The starting design, a 63-residue helical minibinder, laid its first helix across the target, a putative restriction endonuclease domain-containing protein from Aureimonas.

Target: MNVQSRGIDEAQKMSIEGFFRWADGLDARYELVDGVPRLQPWVRRSHSLIAGNIAFALQTQLDRSRYAVHQGDFAISTGPNSIRYADVLVEPRGASLDERTADAAILLVEILSPSTMHVDFGPKAQEYLALPGLDTYLIVDADRRRVWKWSRDAEGDWPDDPLCMEDDNSEVILNAVGARLSFQDIYRDVR

Starting design: MSASKLFRSALLIMISFFEDHEDYANDDYIEEAVEDLYEDFSENVSEEEFEEALEEYEERRRR

This is the structural model for those sequences.
Amino acid sequence: MNVQSRGIDEAQKMSIEGFFRWADGLDARYELVDGVPRLQPWVRRSHSLIAGNIAFALQTQLDRSRYAVHQGDFAISTGPNSIRYADVLVEPRGASLDERTADAAILLVEILSPSTMHVDFGPKAQEYLALPGLDTYLIVDADRRRVWKWSRDAEGDWPDDPLCMEDDNSEVILNAVGARLSFQDIYRDVR
Amino acid sequence: MSASKLFRSALLIMISFFEDHEDYANDDYIEEAVEDLYEDFSENVSEEEFEEALEEYEERRRR
Repeated sequence: MNVQSRGIDEAQKMSIEGFFRWADGLDARYELVDGVPRLQPWVRRSHSLIAGNIAFALQTQLDRSRYAVHQGDFAISTGPNSIRYADVLVEPRGASLDERTADAAILLVEILSPSTMHVDFGPKAQEYLALPGLDTYLIVDADRRRVWKWSRDAEGDWPDDPLCMEDDNSEVILNAVGARLSFQDIYRDVR
Repeated sequence: MSASKLFRSALLIMISFFEDHEDYANDDYIEEAVEDLYEDFSENVSEEEFEEALEEYEERRRR
């Protein structure tokens, strides 16, 4: 499908259910944004390795009876006709194993690509920070040791700006799930 | 979080990113990314707010 303009032609919009039917069998991967499919770029080795490092660190630390960790291939619904495939998604366990989307996420992680950074800091941030169950949104730089973190404060509110962590001794503290991600964990064998 | 605060935060982070990654950035990519960001926020960010943020971005690029 050729997507020329954002949300202008209501007749070309699709539901989440229609999106999955349309996407089955395609050679490429898409997200759905207000009913409009958006092509996802292929990832570099550094991106893939960082995602794996984060997922592994979480799987070793999280209570697996309470949390499930997904790596890039499971969608989160961010609106009635919107889904995203975060690079790492942590959700509460207990939903049916037959479902194709998470209804809630506690942690979402995006690994930065220069060609899509405006999406990660723009519309994805808007969508994710609006999710009522989300505690933390991480954007992870693949080319430098650097992480941006939005976390809800004690009153459940989001800060105006993300915390930017660049110190090699930094840890990403994830109190909502009882985990800590050191930069050594995140960037092992990459940076 | 207000849309205008998120837009300003995103734009300034993009400035910092391109300053650190000169090998990846070129003016066409930067301009397209800024335009795409503004289009995503255009219903919630005034033209004046956009122009002020863009002037700050352009001044930072020239330093």

All structures and binding effects described here were computed, and none was measured.

Along helix 1, binder residues L6, A10, I13 and F17 covered a largely hydrophobic surface including the target's M117, F121, W148 and W150. At its edges, binder K5 and D20 formed salt bridges with target D160 and R146, while helix 2 leaned on target H118, G122 and P123. Residues numbered above 100 are always the target's, and edits always the binder's.

Trial 1 combined L6E, Y24A and E39A. L6 had rested against A125, Q126 and W150, and Y24 against P114, while E39 had no regular partner. In this variant, predicted recognition of the target was poorer. No reliable pose emerged, though burying a charge beside W150 was plausibly costly.

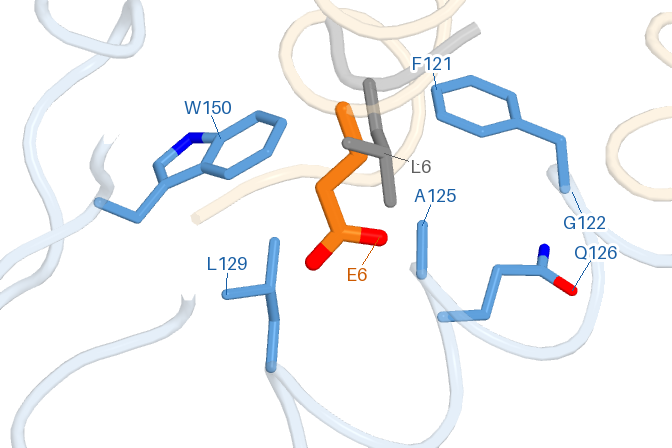
L6E near target A125, Q126 and W150, with the old side chain gray, the new one orange and target residues blue. Only one of the repeated predictions is pictured each time, with dashes for its possible hydrogen bonds; a bond that most other predictions lack is treated as absent in the text.

Trial 2 changed the same two contacts with L6M and Y24Q. When these were modeled, the complex was destabilized. The binder again could not be placed with confidence. Methionine is still hydrophobic, so leucine's shape or the tyrosine ring may have mattered.

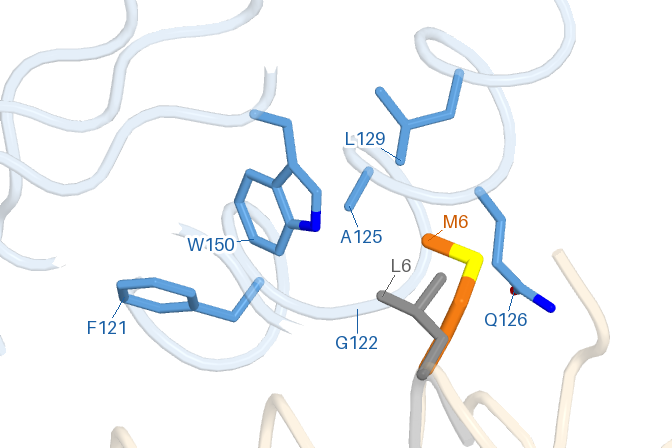
L6M near target A125, Q126 and W150.

Trial 3 made the single edit D40Y, where the helix 2 aspartate had touched P123. With it, the binder was predicted to bind more tightly, and this became the working design. Tyrosine kept P123 and both packed against and hydrogen-bonded to Q126, an extra reach that probably explained the gain.

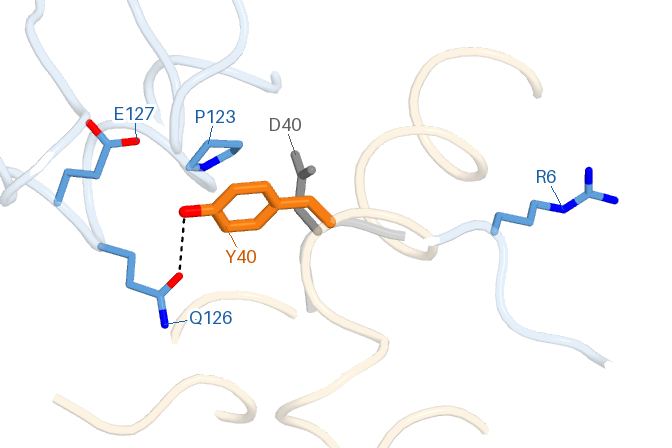
D40Y beside target P123 and Q126.

Trial 4 tested H21N in the loop after helix 1, where histidine had hydrogen-bonded to D141 and touched D143 and R144. Predicted binding persisted essentially unchanged, and the edit was not kept. Asparagine only grazed D143 and R146, suggesting that the histidine's contacts were worth little.

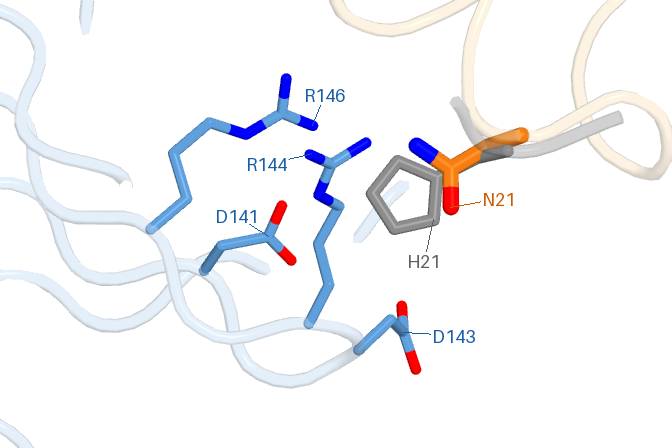
H21N among target D141, D143, R144 and R146.

Trial 5 brought M1G, S9H, F17R and Y29S. M1 had touched W150, W158 and D160, and S9 had hydrogen-bonded to D161. F17 had covered L112, P114 and M117, and Y29 had bonded to the backbone of P114 and S115. Computed recognition was far poorer, with no trustworthy pose. Arginine on a hydrophobic patch was one suspect among several.

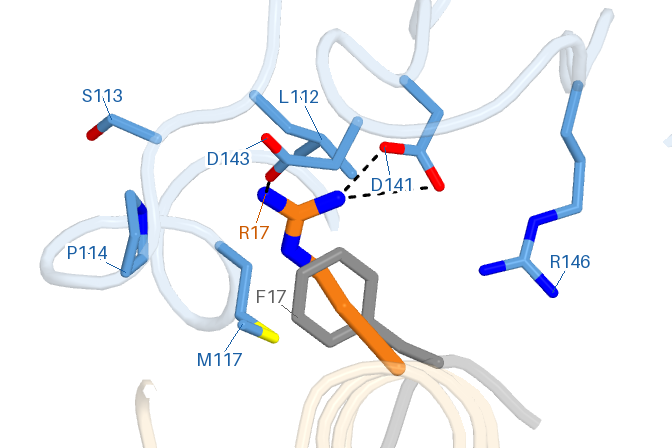
F17R near target L112, P114 and M117.

Trial 6 joined L6V, H21Y and Y24W, at the contacts already described, with L37F, where leucine had touched H118. The modeled complex was greatly destabilized. V6 lost W150, Y21 hydrogen-bonded to D141 and the R144 backbone, W24 stayed on P114, and F37 reached F121 and G122. Binder Y29 and D36 each lost a hydrogen bond, so the added bulk may have unseated helix 2.

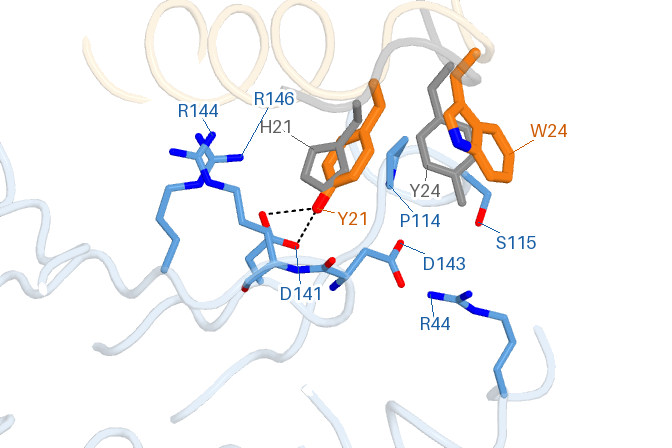
H21Y and Y24W near target P114, D141 and R144.

Trial 7 paired R8L with S9N, at residues that had held D161 by a salt bridge and a hydrogen bond. The binder was predicted to bind less tightly. N9 bonded to D161 and the D160 backbone, but L8 found no lasting partner and binder K5 swapped D160 for D161. Poorer charge pairing with this acidic loop was a likely cost.

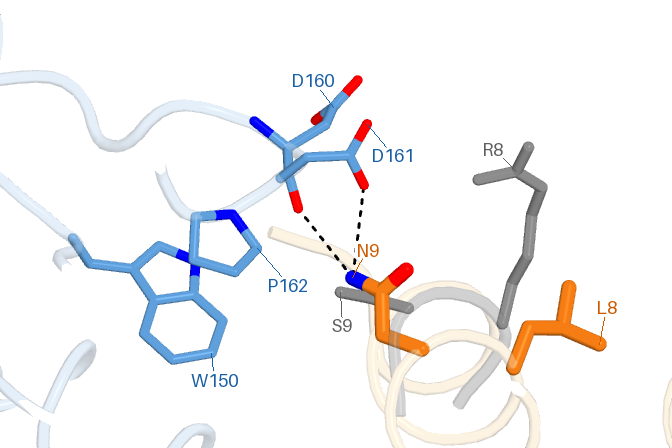
S9N and R8L beside target D160 and D161.

Trial 8 combined M1I, S16D, F17I and H21N. S16 had hydrogen-bonded to R146, while M1 lay by W150, F17 by M117 and H21 by D141. Relative to the working design, predicted binding improved, and all four edits were carried forward. I1 reached L129, D16 only brushed R146, and N21 made no consistent contact. I17 settled against M117, F121 and W148, perhaps fitting that hydrophobic surface better, though its share was not isolated.

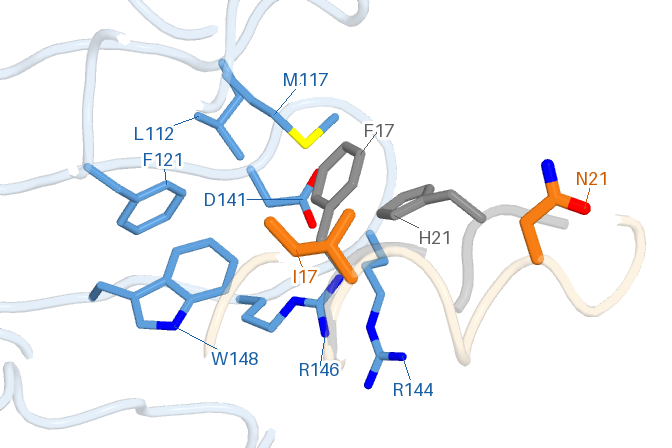
F17I and H21N near target M117, F121, D141 and W148.

Trial 9 applied K5D and S9A to the partners of D160 and D161. Predicted recognition was much poorer. D5 put a negative charge next to D160, A9 could not keep serine's hydrogen bond, and binder R8 lost its salt bridge. Repulsion and lost polar pairing probably acted together.

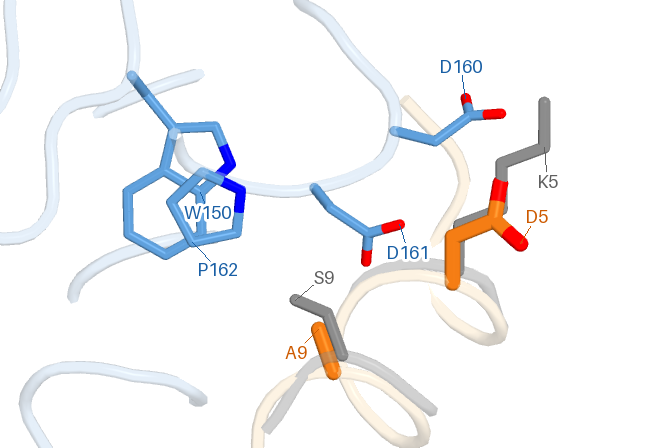
S9A and K5D beside target D160 and D161.

Trial 10 made L6Q and S9W, at the W150 and D161 contacts, plus D20E and A33Q. D20 had paired with R144 and R146, and A33 had touched H118. In the model, the complex was strongly destabilized. E20 kept both bridges and Q33 skimmed H118, but Q6 retained only Q126. W9 spread over F121, A125, W150 and P162, possibly crowding out its neighbors.

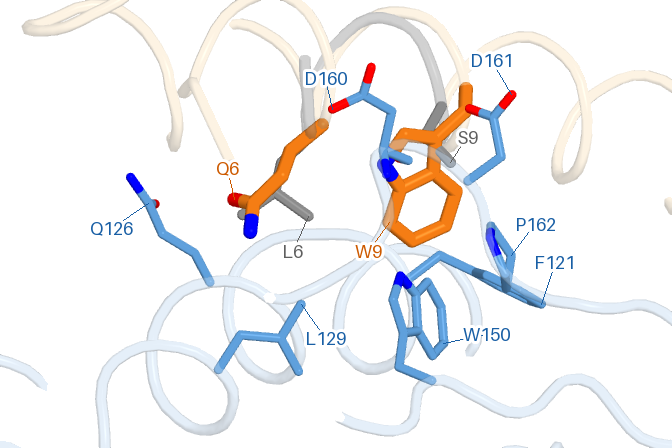
S9W and L6Q near target F121, Q126 and W150.

Trial 11 introduced L6P, E35K, E39K and Y40W. L6 and Y40 had both contacted Q126, whereas neither glutamate regularly met the target. The binder was predicted to bind far less tightly, and its placement was uncertain. Proline, lacking a backbone NH, may have disrupted helix 1.

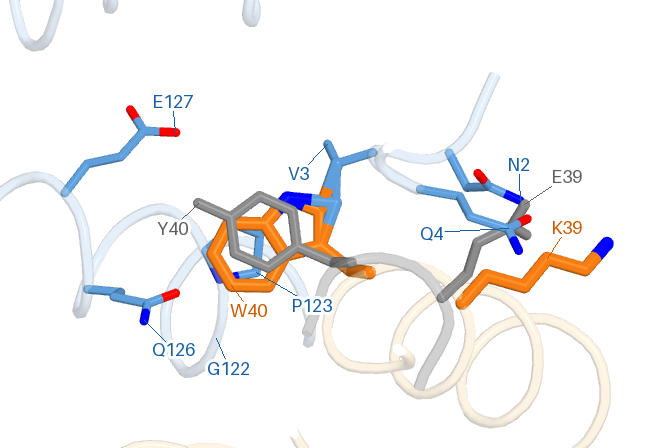
Y40W and E39K near target P123, Q126 and E127.

Trial 12 paired D36R with A53I. D36 had hydrogen-bonded to H118, while A53, on helix 3, had no stable contact. Computed binding improved, and both edits entered the working design. R36 lay against H118, binder M14 regained M117, and I53 remained unengaged. Arginine's longer chain may have packed better, although an indirect effect of I53 could not be excluded.

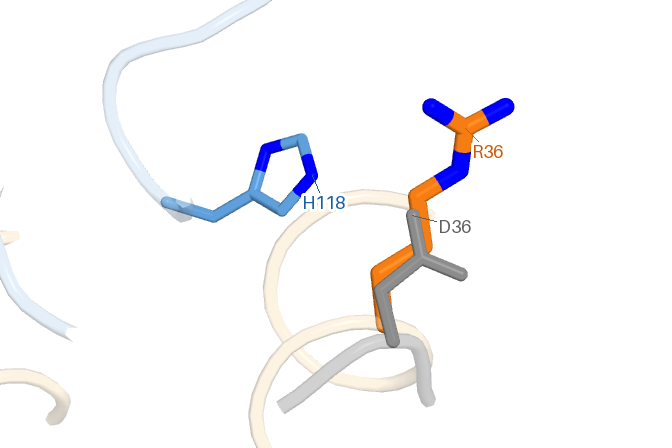
D36R beside target H118.

Trial 13 combined L6V and S9Y, again at the W150 and D161 contacts, with Y24N. Y24 had touched P114 and M117 and hydrogen-bonded to D143. Modeled recognition was far poorer. V6 touched only G122, N24 disengaged, and Y9 reached F121, W150 and P162. As with tryptophan, a large ring at position 9 came with binder I1 losing W150, hinting at crowding.

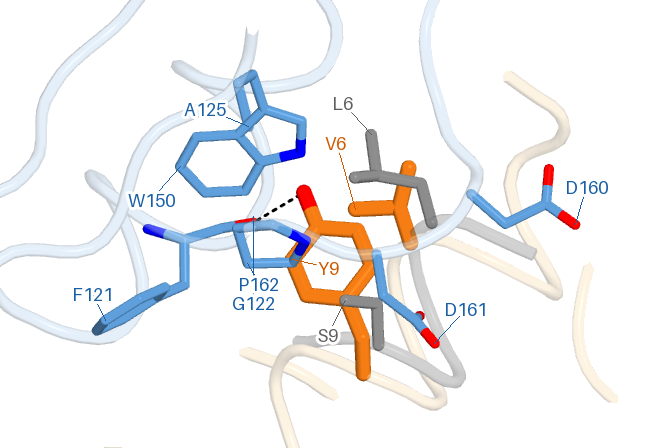
S9Y and L6V near target F121, G122 and W150.

Trial 14 made A10P and L37E. A10 had sat on F121, and L37 had lightly touched H118 and G122. The modeled complex was severely destabilized. There was no dependable pose to inspect, but a mid-helix proline could well have distorted the main binding face.

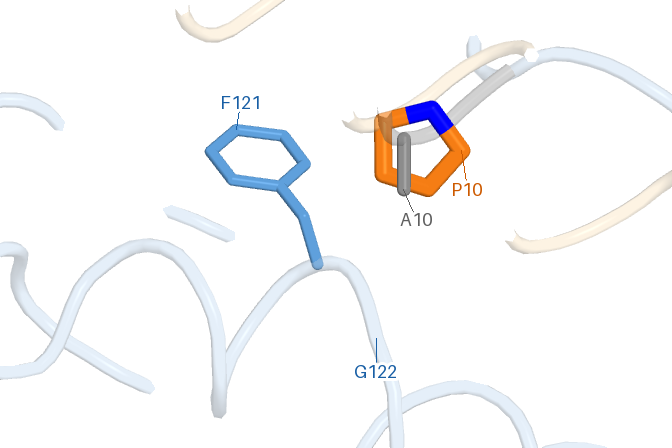
A10P beside target F121 and G122.

Trial 15 tested A3L and N21K, at residues that had only grazed Q126 and R144, respectively. The binder was predicted to hold the target less tightly. L3 packed against Q126 and K21 formed a salt bridge with D143, while binder Y24 lost its hydrogen bond to that aspartate. These contacts did not clearly explain the decline.

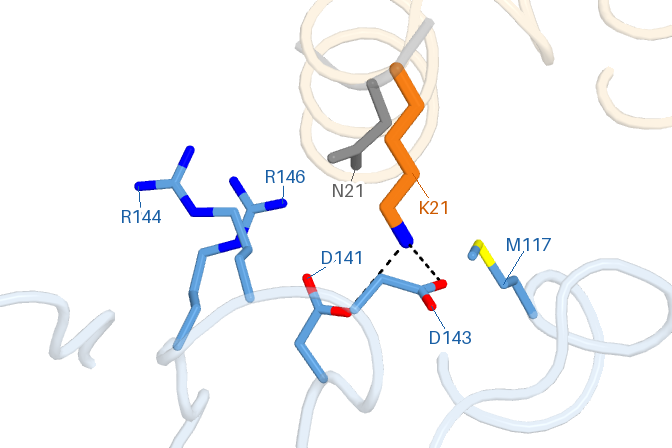
N21K near target D143 and R144.

Trial 16 placed R36I and L37K on helix 2, where both old residues had bordered H118. Predicted binding deteriorated sharply. I36 scarcely reached V119, K37 bonded to the H118 backbone, and the binder shifted, losing the bond from S9 to D161. The pair seemed incompatible with the earlier seating.

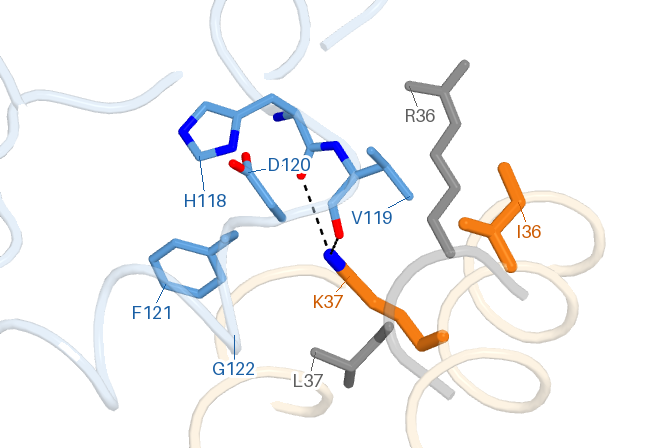
L37K and R36I near target H118 and V119.

Trial 17 combined A10L and F18L, at residues that had rested on F121 and M117. Predicted recognition was better, and both edits were kept. L10 spanned F121, A125 and W150, taking over the latter two from binder L6, while L18 met P114. Leucine plausibly filled hydrophobic space that alanine had left open, though the edits were not separated.

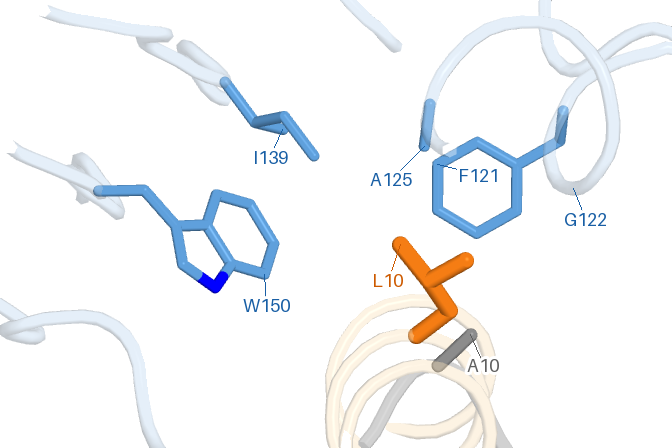
A10L among target F121, A125 and W150.

Trial 18 made K5A, L12F and Y40D. K5 had paired with D160, L12 had lacked a regular contact, and Y40 had covered G122, P123 and Q126. When these were modeled, the complex was stabilized, and all three were kept. A5 touched D160 without a salt bridge, F12 stayed unengaged, and D40 retained only P123. Those contacts did not explain the gain, although binder F41 now reached Q126, perhaps making the tyrosine dispensable.

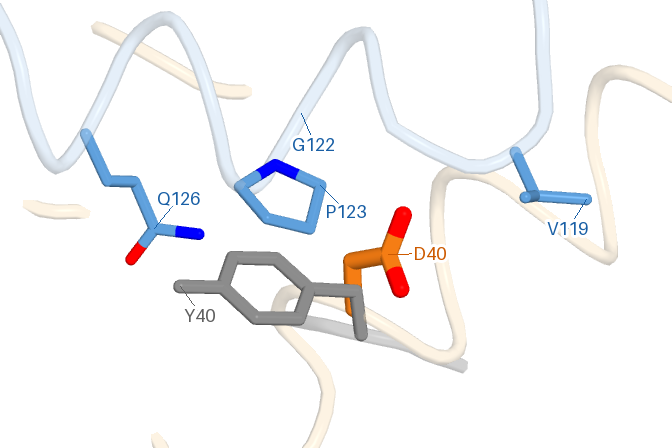
Y40D near target G122, P123 and Q126.

That design was the best overall, predicted to bind far better than the start. It carried M1I, K5A, A10L, L12F, S16D, F17I, F18L, H21N, D36R and A53I.

Final design: ISASALFRSLLFIMIDILEDNEDYANDDYIEEAVERLYEDFSENVSEEEFEEILEEYEERRRR

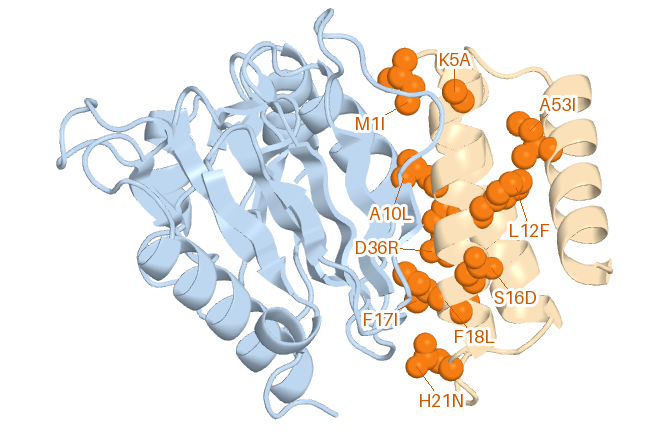
The final complex, with the target pale blue, the binder pale orange and side chains that differ from the start as orange spheres.

The predictions favored an unbroken helix 1 presenting aliphatic side chains, I1, L6, L10, I13 and I17, to the target surface around M117, F121, A125, L129, W148 and W150. Around that core they favored a small hydrogen-bonding serine at position 9, R8 facing D161, D20 facing R146, and L18 and Y24 on P114. Helix 2 contributed R36 near H118 and V119, and an aromatic ring against Q126. Neither histidine at 21 nor lysine at 5 appeared essential.

Every variant replacing L6, S9, Y24 or L37 fared worse, though always with other edits present. With that caveat, the predictions argued against prolines in helix 1, charges on its hydrophobic face, large rings at position 9 and an acid facing the target's D160.